# Substitutions in a minibinder against an Acinetobacter protein

The binder covers a target surface made of a helix bearing nonpolar and positively charged side chains, together with nearby prolines and tyrosines. The target is the gamma-butyrobetaine hydroxylase-like N-terminal domain-containing protein from Acinetobacter. All structures and outcomes here are a model's predictions, plausible but untested by experiment.

Target sequence: MQVKPSDIQFDTEHNLIHFVWENEKTVTLSHDQLRQSCPCAFCRYNKIKKLPVTLVEHVHVVELNSQGYGAQICFSDGHDKGIFPWIYIKNMS

Starting binder, 69 residues: SPPSFERMLKIEGGKFYIVFDDGTEKPLTVKEAKELAEFIVIIKPTEKARELLKQVEEAEAEEEAEENG

In silico complex, binder last:
Amino acid sequence: MQVKPSDIQFDTEHNLIHFVWENEKTVTLSHDQLRQSCPCAFCRYNKIKKLPVTLVEHVHVVELNSQGYGAQICFSDGHDKGIFPWIYIKNMS
Amino acid sequence: SPPSFERMLKIEGGKFYIVFDDGTEKPLTVKEAKELAEFIVIIKPTEKARELLKQVEEAEAEEEAEENG
């Protein structure tokens, strides 16, 4: 059910990442969109409690580790606990 | 292996908690627990995830029935 994208393209000129699935639309996300959507418990708790989130300026993806069900995405602010399932990424934006 | 997203929501003694990576827990209302359980089902649609959501929905229905009774 968690279908891995056929390609993941880092668009460094526009600071975007393109997640491509064959015969489906491409999901294009900024680094900030990914950071704000991190599904770890800490980030999820803040969203559920509607707590203000202090934005770290110039956050970018420093590492993306593809796994069978999703991607571990590590950010420049040191946030590295986020595992993004492919279905979650596909339904973003 | 890290993502047992089902472990993010703990149900104990009719109460709901979110569980963090370091094992600490914070309480949730039934409405908040439902929001979390719905999220878990969306990102990892497993039998365990759906079972968690069902438990929260049953607790929500009990609260509504008590308010109306």

Each mutant is made from and compared with the running best, initially the starting binder. Target residues are always marked as such; all others belong to the binder.

## Tyrosine in place of Glu32, tryptophan in place of Glu35

Q: Glu32 and Glu35, on the binder's first helix, form salt bridges with target Lys49 and Arg44 respectively, and both touch target Ile48. How do aromatic rings fare here?

A: Predicted affinity decreases sharply, and no reliable binding position emerges. Losing both negative charges opposite a positive patch is a likely cause, as is the added bulk.

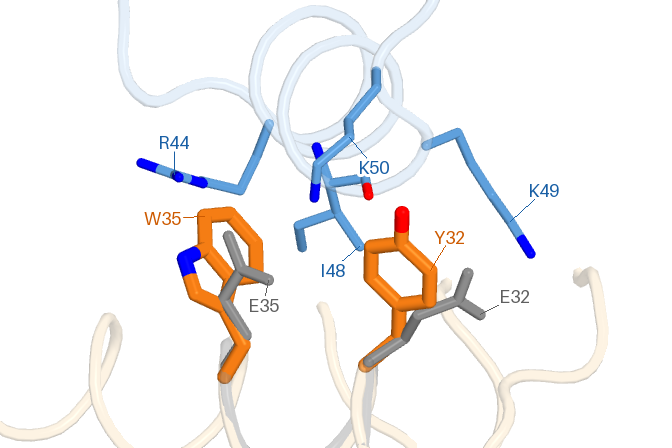
Tyr32 and Trp35 near target Arg44, Ile48 and Lys49, with old side chains gray, new ones orange and target residues blue. Each close-up shows one of several predicted models, with close polar atoms joined by dashes; some don't hold up in repeat predictions, and the text doesn't count them.

## Tyrosine in place of Phe16, glutamate in place of Ala65

Q: Neither Phe16, on the second strand, nor Ala65, on the second helix, steadily touches the target. What does changing them do?

A: The mutant scores about level with the running best and is not kept. Both positions stay off the interface, though Pro3 gains contact with target Arg44.

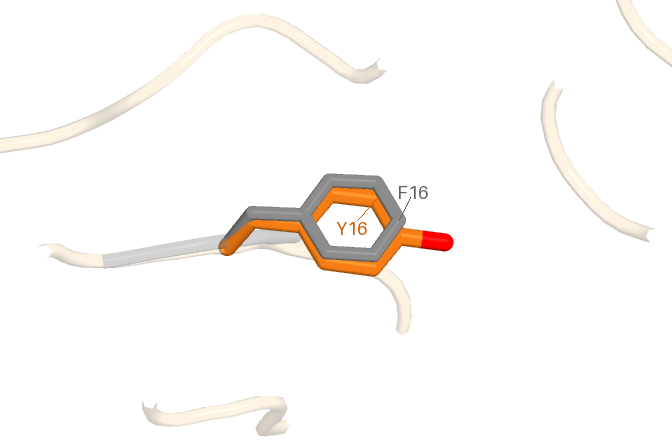
Tyrosine in place of Phe16.

## Tryptophan in place of Ile18, proline in place of Leu28

Q: Ile18, on the second strand, touches target Ala41 and Tyr45, and loop residue Leu28 meets the same tyrosine. What follows when both change shape?

A: This pair scores far below the running best, and its placement is uncertain. Tryptophan may crowd the target helix, or proline may distort the binder's loop.

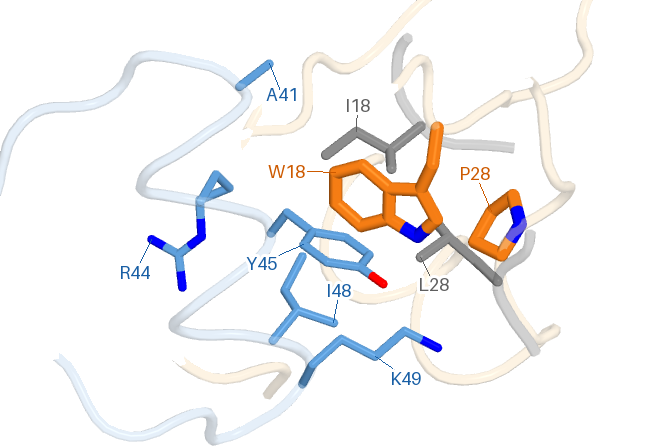
Trp18 and Pro28 with target Ala41, Tyr45 and Ile48.

## Glycine in place of Ile18, methionine in place of Glu35

Q: Ile18 rests against target Ala41 and Tyr45, while Glu35 pairs with target Arg44. What comes of removing one side chain and neutralizing the other?

A: Predicted affinity decreases greatly. The model cannot settle on a placement, perhaps because glycine leaves a gap and loosens the strand, while methionine cannot form a salt bridge.

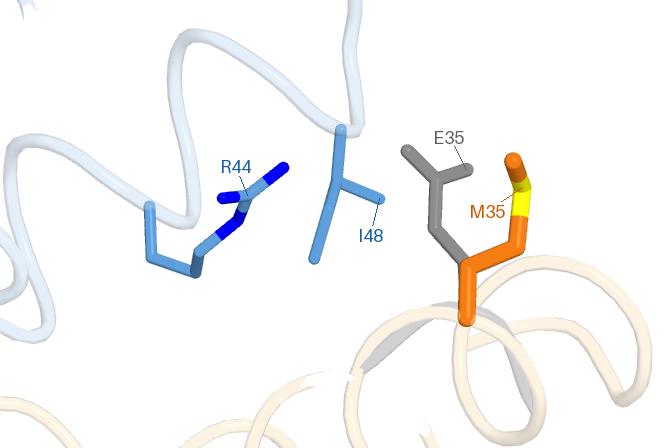
Methionine in place of Glu35, with target Arg44 and Ile48.

## Tyrosine in place of both Met8 and Leu36

Q: Loop residue Met8 touches target Ala41, and Leu36, on the first helix, touches target Ile48. How do tyrosines compare?

A: They score far below the running best, with no dependable docked structure. Rigid rings with polar tips may fit these nonpolar contacts poorly.

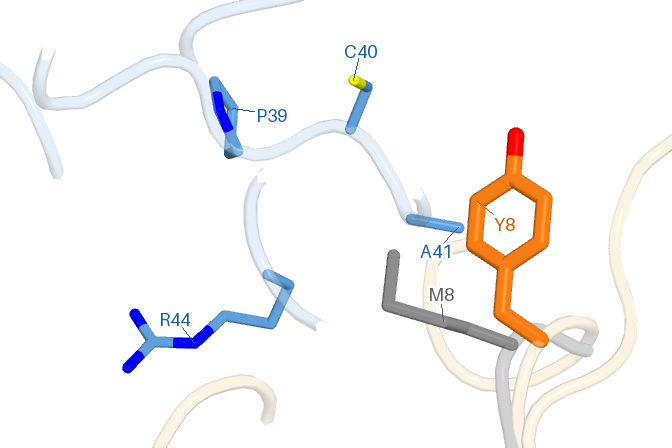
Tyrosine in place of Met8, with target Pro39, Ala41 and Arg44.

## Lysine in place of both Leu28 and Glu32

Q: Leu28 lies against target Tyr45, and Glu32 pairs with target Lys49. What is the effect of two positive charges?

A: Predicted affinity decreases steeply. The binder docks differently, with Lys28 forming a salt bridge to target Asp7 and a hydrogen bond to the backbone of target Ile8, and Lys32 touching target Gln9. Repulsion from target Lys49 plausibly disfavors the original site.

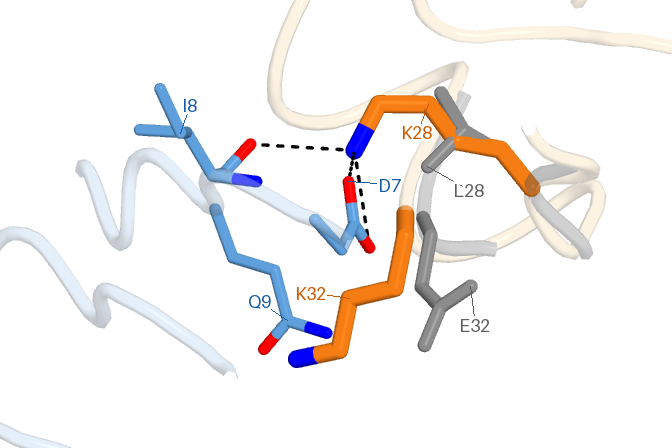
Lys28 and Lys32 with target Asp7, Ile8 and Gln9.

## Asparagine in place of Ser4, threonine in place of Ile42

Q: Ser4, in the opening loop, and Ile42, on the first helix, make no lasting target contact. Does replacing them matter?

A: Predicted affinity increases, and this mutant becomes the running best. Neither new residue steadily touches the target, but the binder shifts and Pro2 reaches target Tyr69. The benefit is probably indirect and cannot be assigned to either substitution alone.

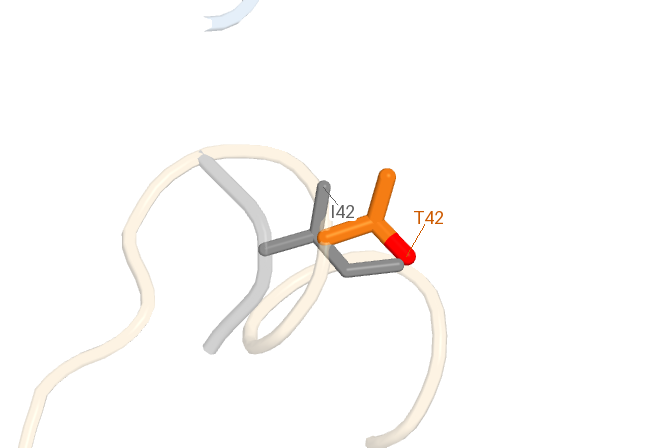
Threonine in place of Ile42.

## Isoleucine in place of both Ser1 and Pro45

Q: Ser1 only grazes target Tyr69, while loop residue Pro45 sits against target Ile87. What do larger nonpolar side chains bring?

A: The mutant scores far below the running best and has no clear binding position. Proline's rigidity may be needed to shape the loop after the first helix, though Ile1 could also contribute.

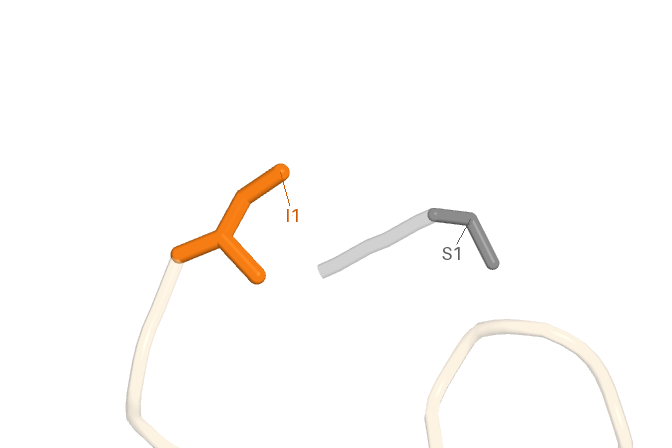
Isoleucine in place of Ser1.

## Lysine in place of Glu32, aspartate in place of Glu35

Q: Glu32 still pairs with target Lys49, while Glu35 now touches only target Ile48. What if the first reverses charge and the second shortens?

A: A large decrease in predicted affinity follows, leaving the placement unresolved. Lys32 probably repels target Lys49, and aspartate may fall short of target Ile48.

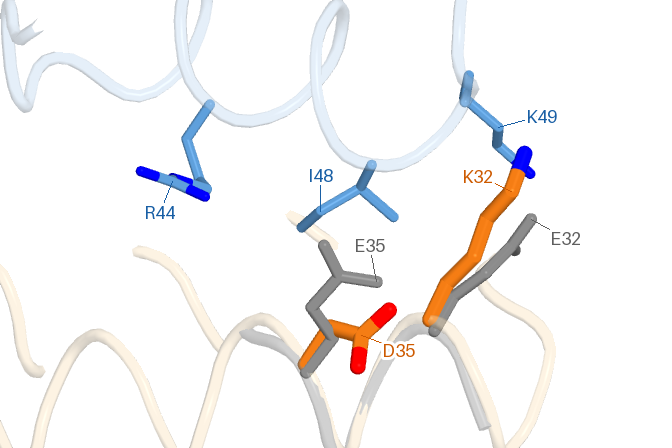
Lys32 and Asp35 with target Arg44, Ile48 and Lys49.

## Tyrosine in place of Phe5, leucine in place of Met8

Q: In the opening loop, Phe5 touches target Pro39 and Pro85, and Met8 touches target Ala41 and Arg44. How do close chemical relatives fare?

A: They score below the running best. Tyr5 leaves the prolines, touching target Tyr69 and hydrogen bonding to the backbone of target Ile83, while Leu8 retains only target Ala41. Pro3 gains a backbone hydrogen bond to target Tyr69, but the new bonds apparently do not repay the lost packing.

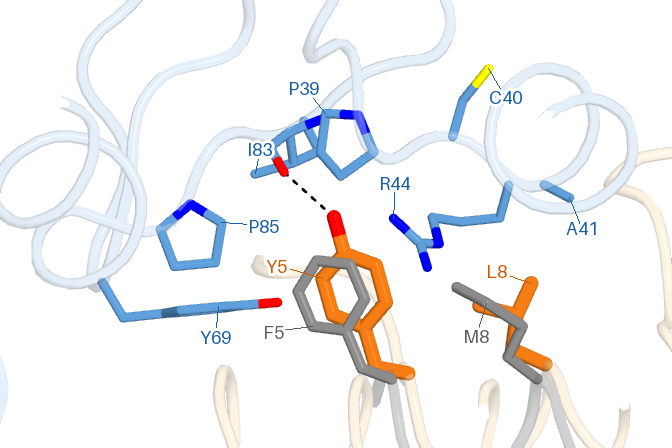
Tyr5 and Leu8 with target Pro39, Ala41, Tyr69, Ile83 and Pro85.

## Lysine in place of Arg7, valine in place of Ile18

Q: Loop residue Arg7 has no steady target partner, and Ile18 touches target Ala41 and Tyr45. What happens when both become a little smaller?

A: The mutant scores above the running best and replaces it. Val18 keeps only the contact with target Tyr45, and Lys7 stays off the interface. Valine suits strands and may fit more comfortably, but the contacts do not explain the gain, and either substitution could be responsible.

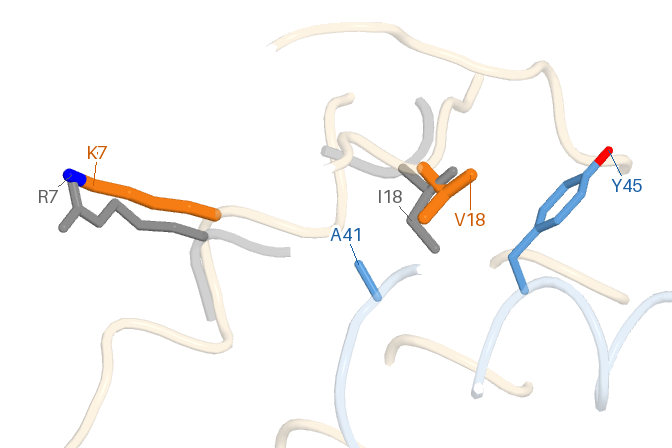
Val18 and Lys7, shown with target Ala41 and Tyr45.

## Aspartate in place of Ser1, leucine in place of Val18

Q: Ser1 brushes target Tyr69, and Val18 meets target Tyr45. What do a terminal acid and a longer strand residue do?

A: Predicted affinity decreases markedly. The binder sits differently, with Leu18 against target Asn91 and Asp1 lacking a steady partner. Leucine's different branching may fit the original site poorly, although its effect is not isolated.

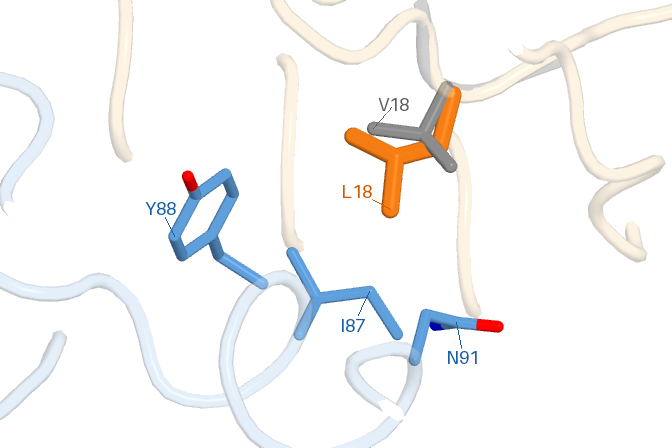
Leucine in place of Val18, with target Ile87, Tyr88 and Asn91.

## Lysine in place of Pro2, glutamine in place of Phe16

Q: Pro2 touches target Tyr69, while Phe16 lies outside the interface. How do polar replacements compare?

A: Predicted affinity is essentially unchanged, so the running best stays. Lys2 also touches target Tyr69, suggesting that this contact does not require proline. Gln16 makes no steady contact.

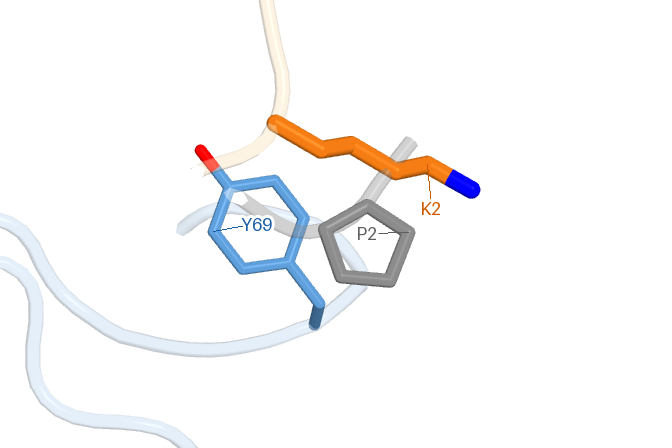
Lysine in place of Pro2, with target Tyr69.

## Glutamine in place of Phe16, isoleucine in place of Val18

Q: Phe16 has no target partner, and Val18 touches target Tyr45. What if Gln16 accompanies a return to the original isoleucine?

A: This combination scores far below the running best. The binder relocates, putting Ile18 against target Ile87, Tyr88 and Asn91, with Gln16 still off the interface. Each residue is tolerated in another design, so the two may interact unfavorably on their shared strand.

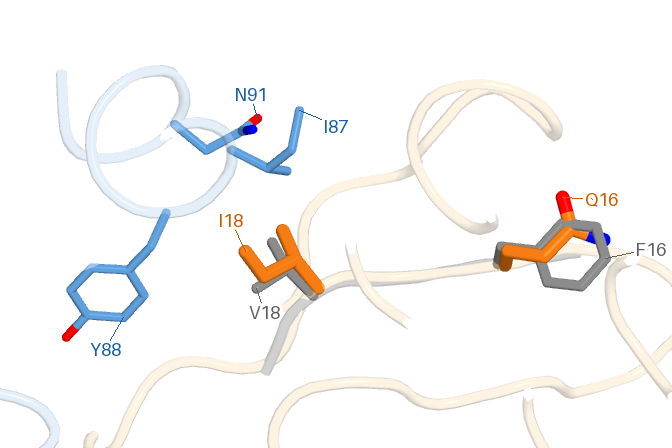
Gln16 and Ile18, shown with target Ile87, Tyr88 and Asn91.

## Lysine in place of Pro2, glutamine in place of Phe39

Q: Pro2 meets target Tyr69, and Phe39, on the first helix, contacts target Pro39, Arg44 and Tyr88. What happens when both turn polar?

A: Predicted affinity decreases substantially. In a new orientation, Lys2 has no steady contact, while Gln39 touches target Tyr69 and Pro85 and hydrogen bonds to the backbone of target Trp86 and Ile87. Since Lys2 is tolerated alongside Gln16, losing the ring of Phe39 is the likelier cause.

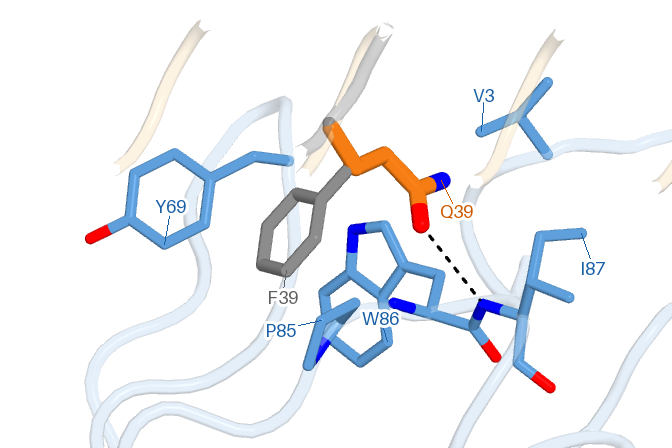
Glutamine in place of Phe39, with target Tyr69, Pro85, Trp86 and Ile87.

## Tyrosine in place of Phe5, glutamate in place of Lys26

Q: Phe5 lies against target Pro39 and Pro85, and Lys26, on the third strand, against target Tyr45. What do an added hydroxyl and a reversed charge do?

A: The mutant scores far below the running best. Tyr5 keeps target Pro85, but again loses target Pro39 and hydrogen bonds to the backbone of target Ile83. Glu26 still touches target Tyr45. The hydroxyl may pull the ring out of position, and glutamate may suit an aromatic neighbor less than lysine does.

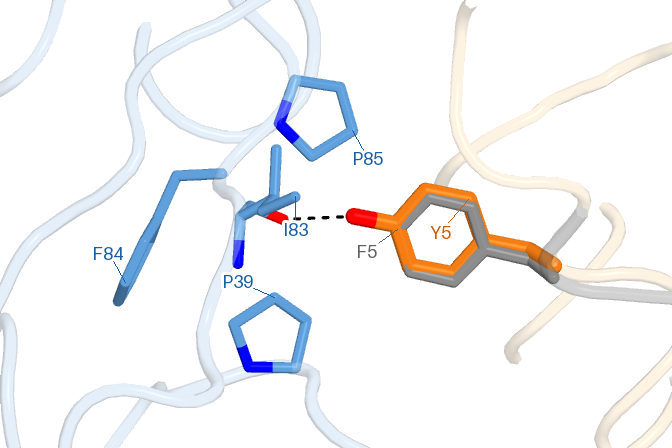
Tyrosine in place of Phe5, with target Pro39, Ile83 and Pro85.

## The design with Asn4, Lys7, Val18 and Thr42

The overall best carries these four substitutions. It scores far above the starting binder, and its interface is predicted with confidence.

Final sequence: SPPNFEKMLKIEGGKFYVVFDDGTEKPLTVKEAKELAEFIVTIKPTEKARELLKQVEEAEAEEEAEENG

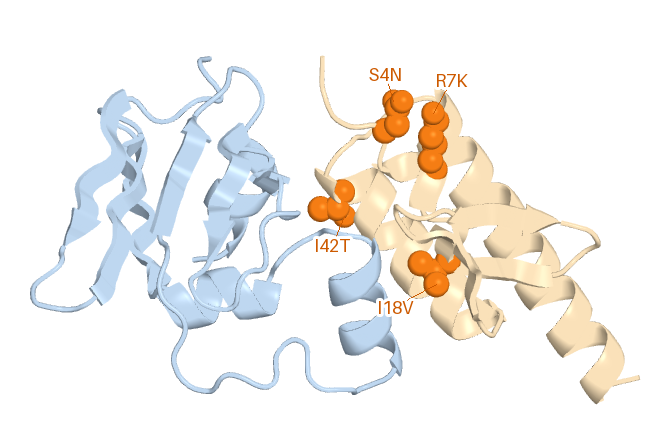
The final complex, with the target pale blue, the binder pale orange and the substituted side chains as orange spheres.

## What this target wants from a binder

The predictions favor nonpolar cover for the target helix: Met8 on target Ala41, Phe20 across target Ala41, Phe42 and Tyr45, and Leu36 on target Ile48. A compact Val18 joins Leu28 and the long side chain of Lys26 around target Tyr45. Beside the helix, they favor phenylalanine at positions 5 and 39, both against target Pro39, with Ile43 on target Tyr88. They also favor an acidic Glu32 opposite target Lys49, with Glu35 reaching target Ile48.

Because substitutions come in pairs, individual blame is tentative. Still, the predictions argue against lysine at position 32, tyrosine at 5, glutamine at 39, and glycine, leucine or tryptophan at 18. They favor modest changes that preserve the nonpolar packing and the salt bridge over added bulk or hydrogen bonds gained at the expense of that packing.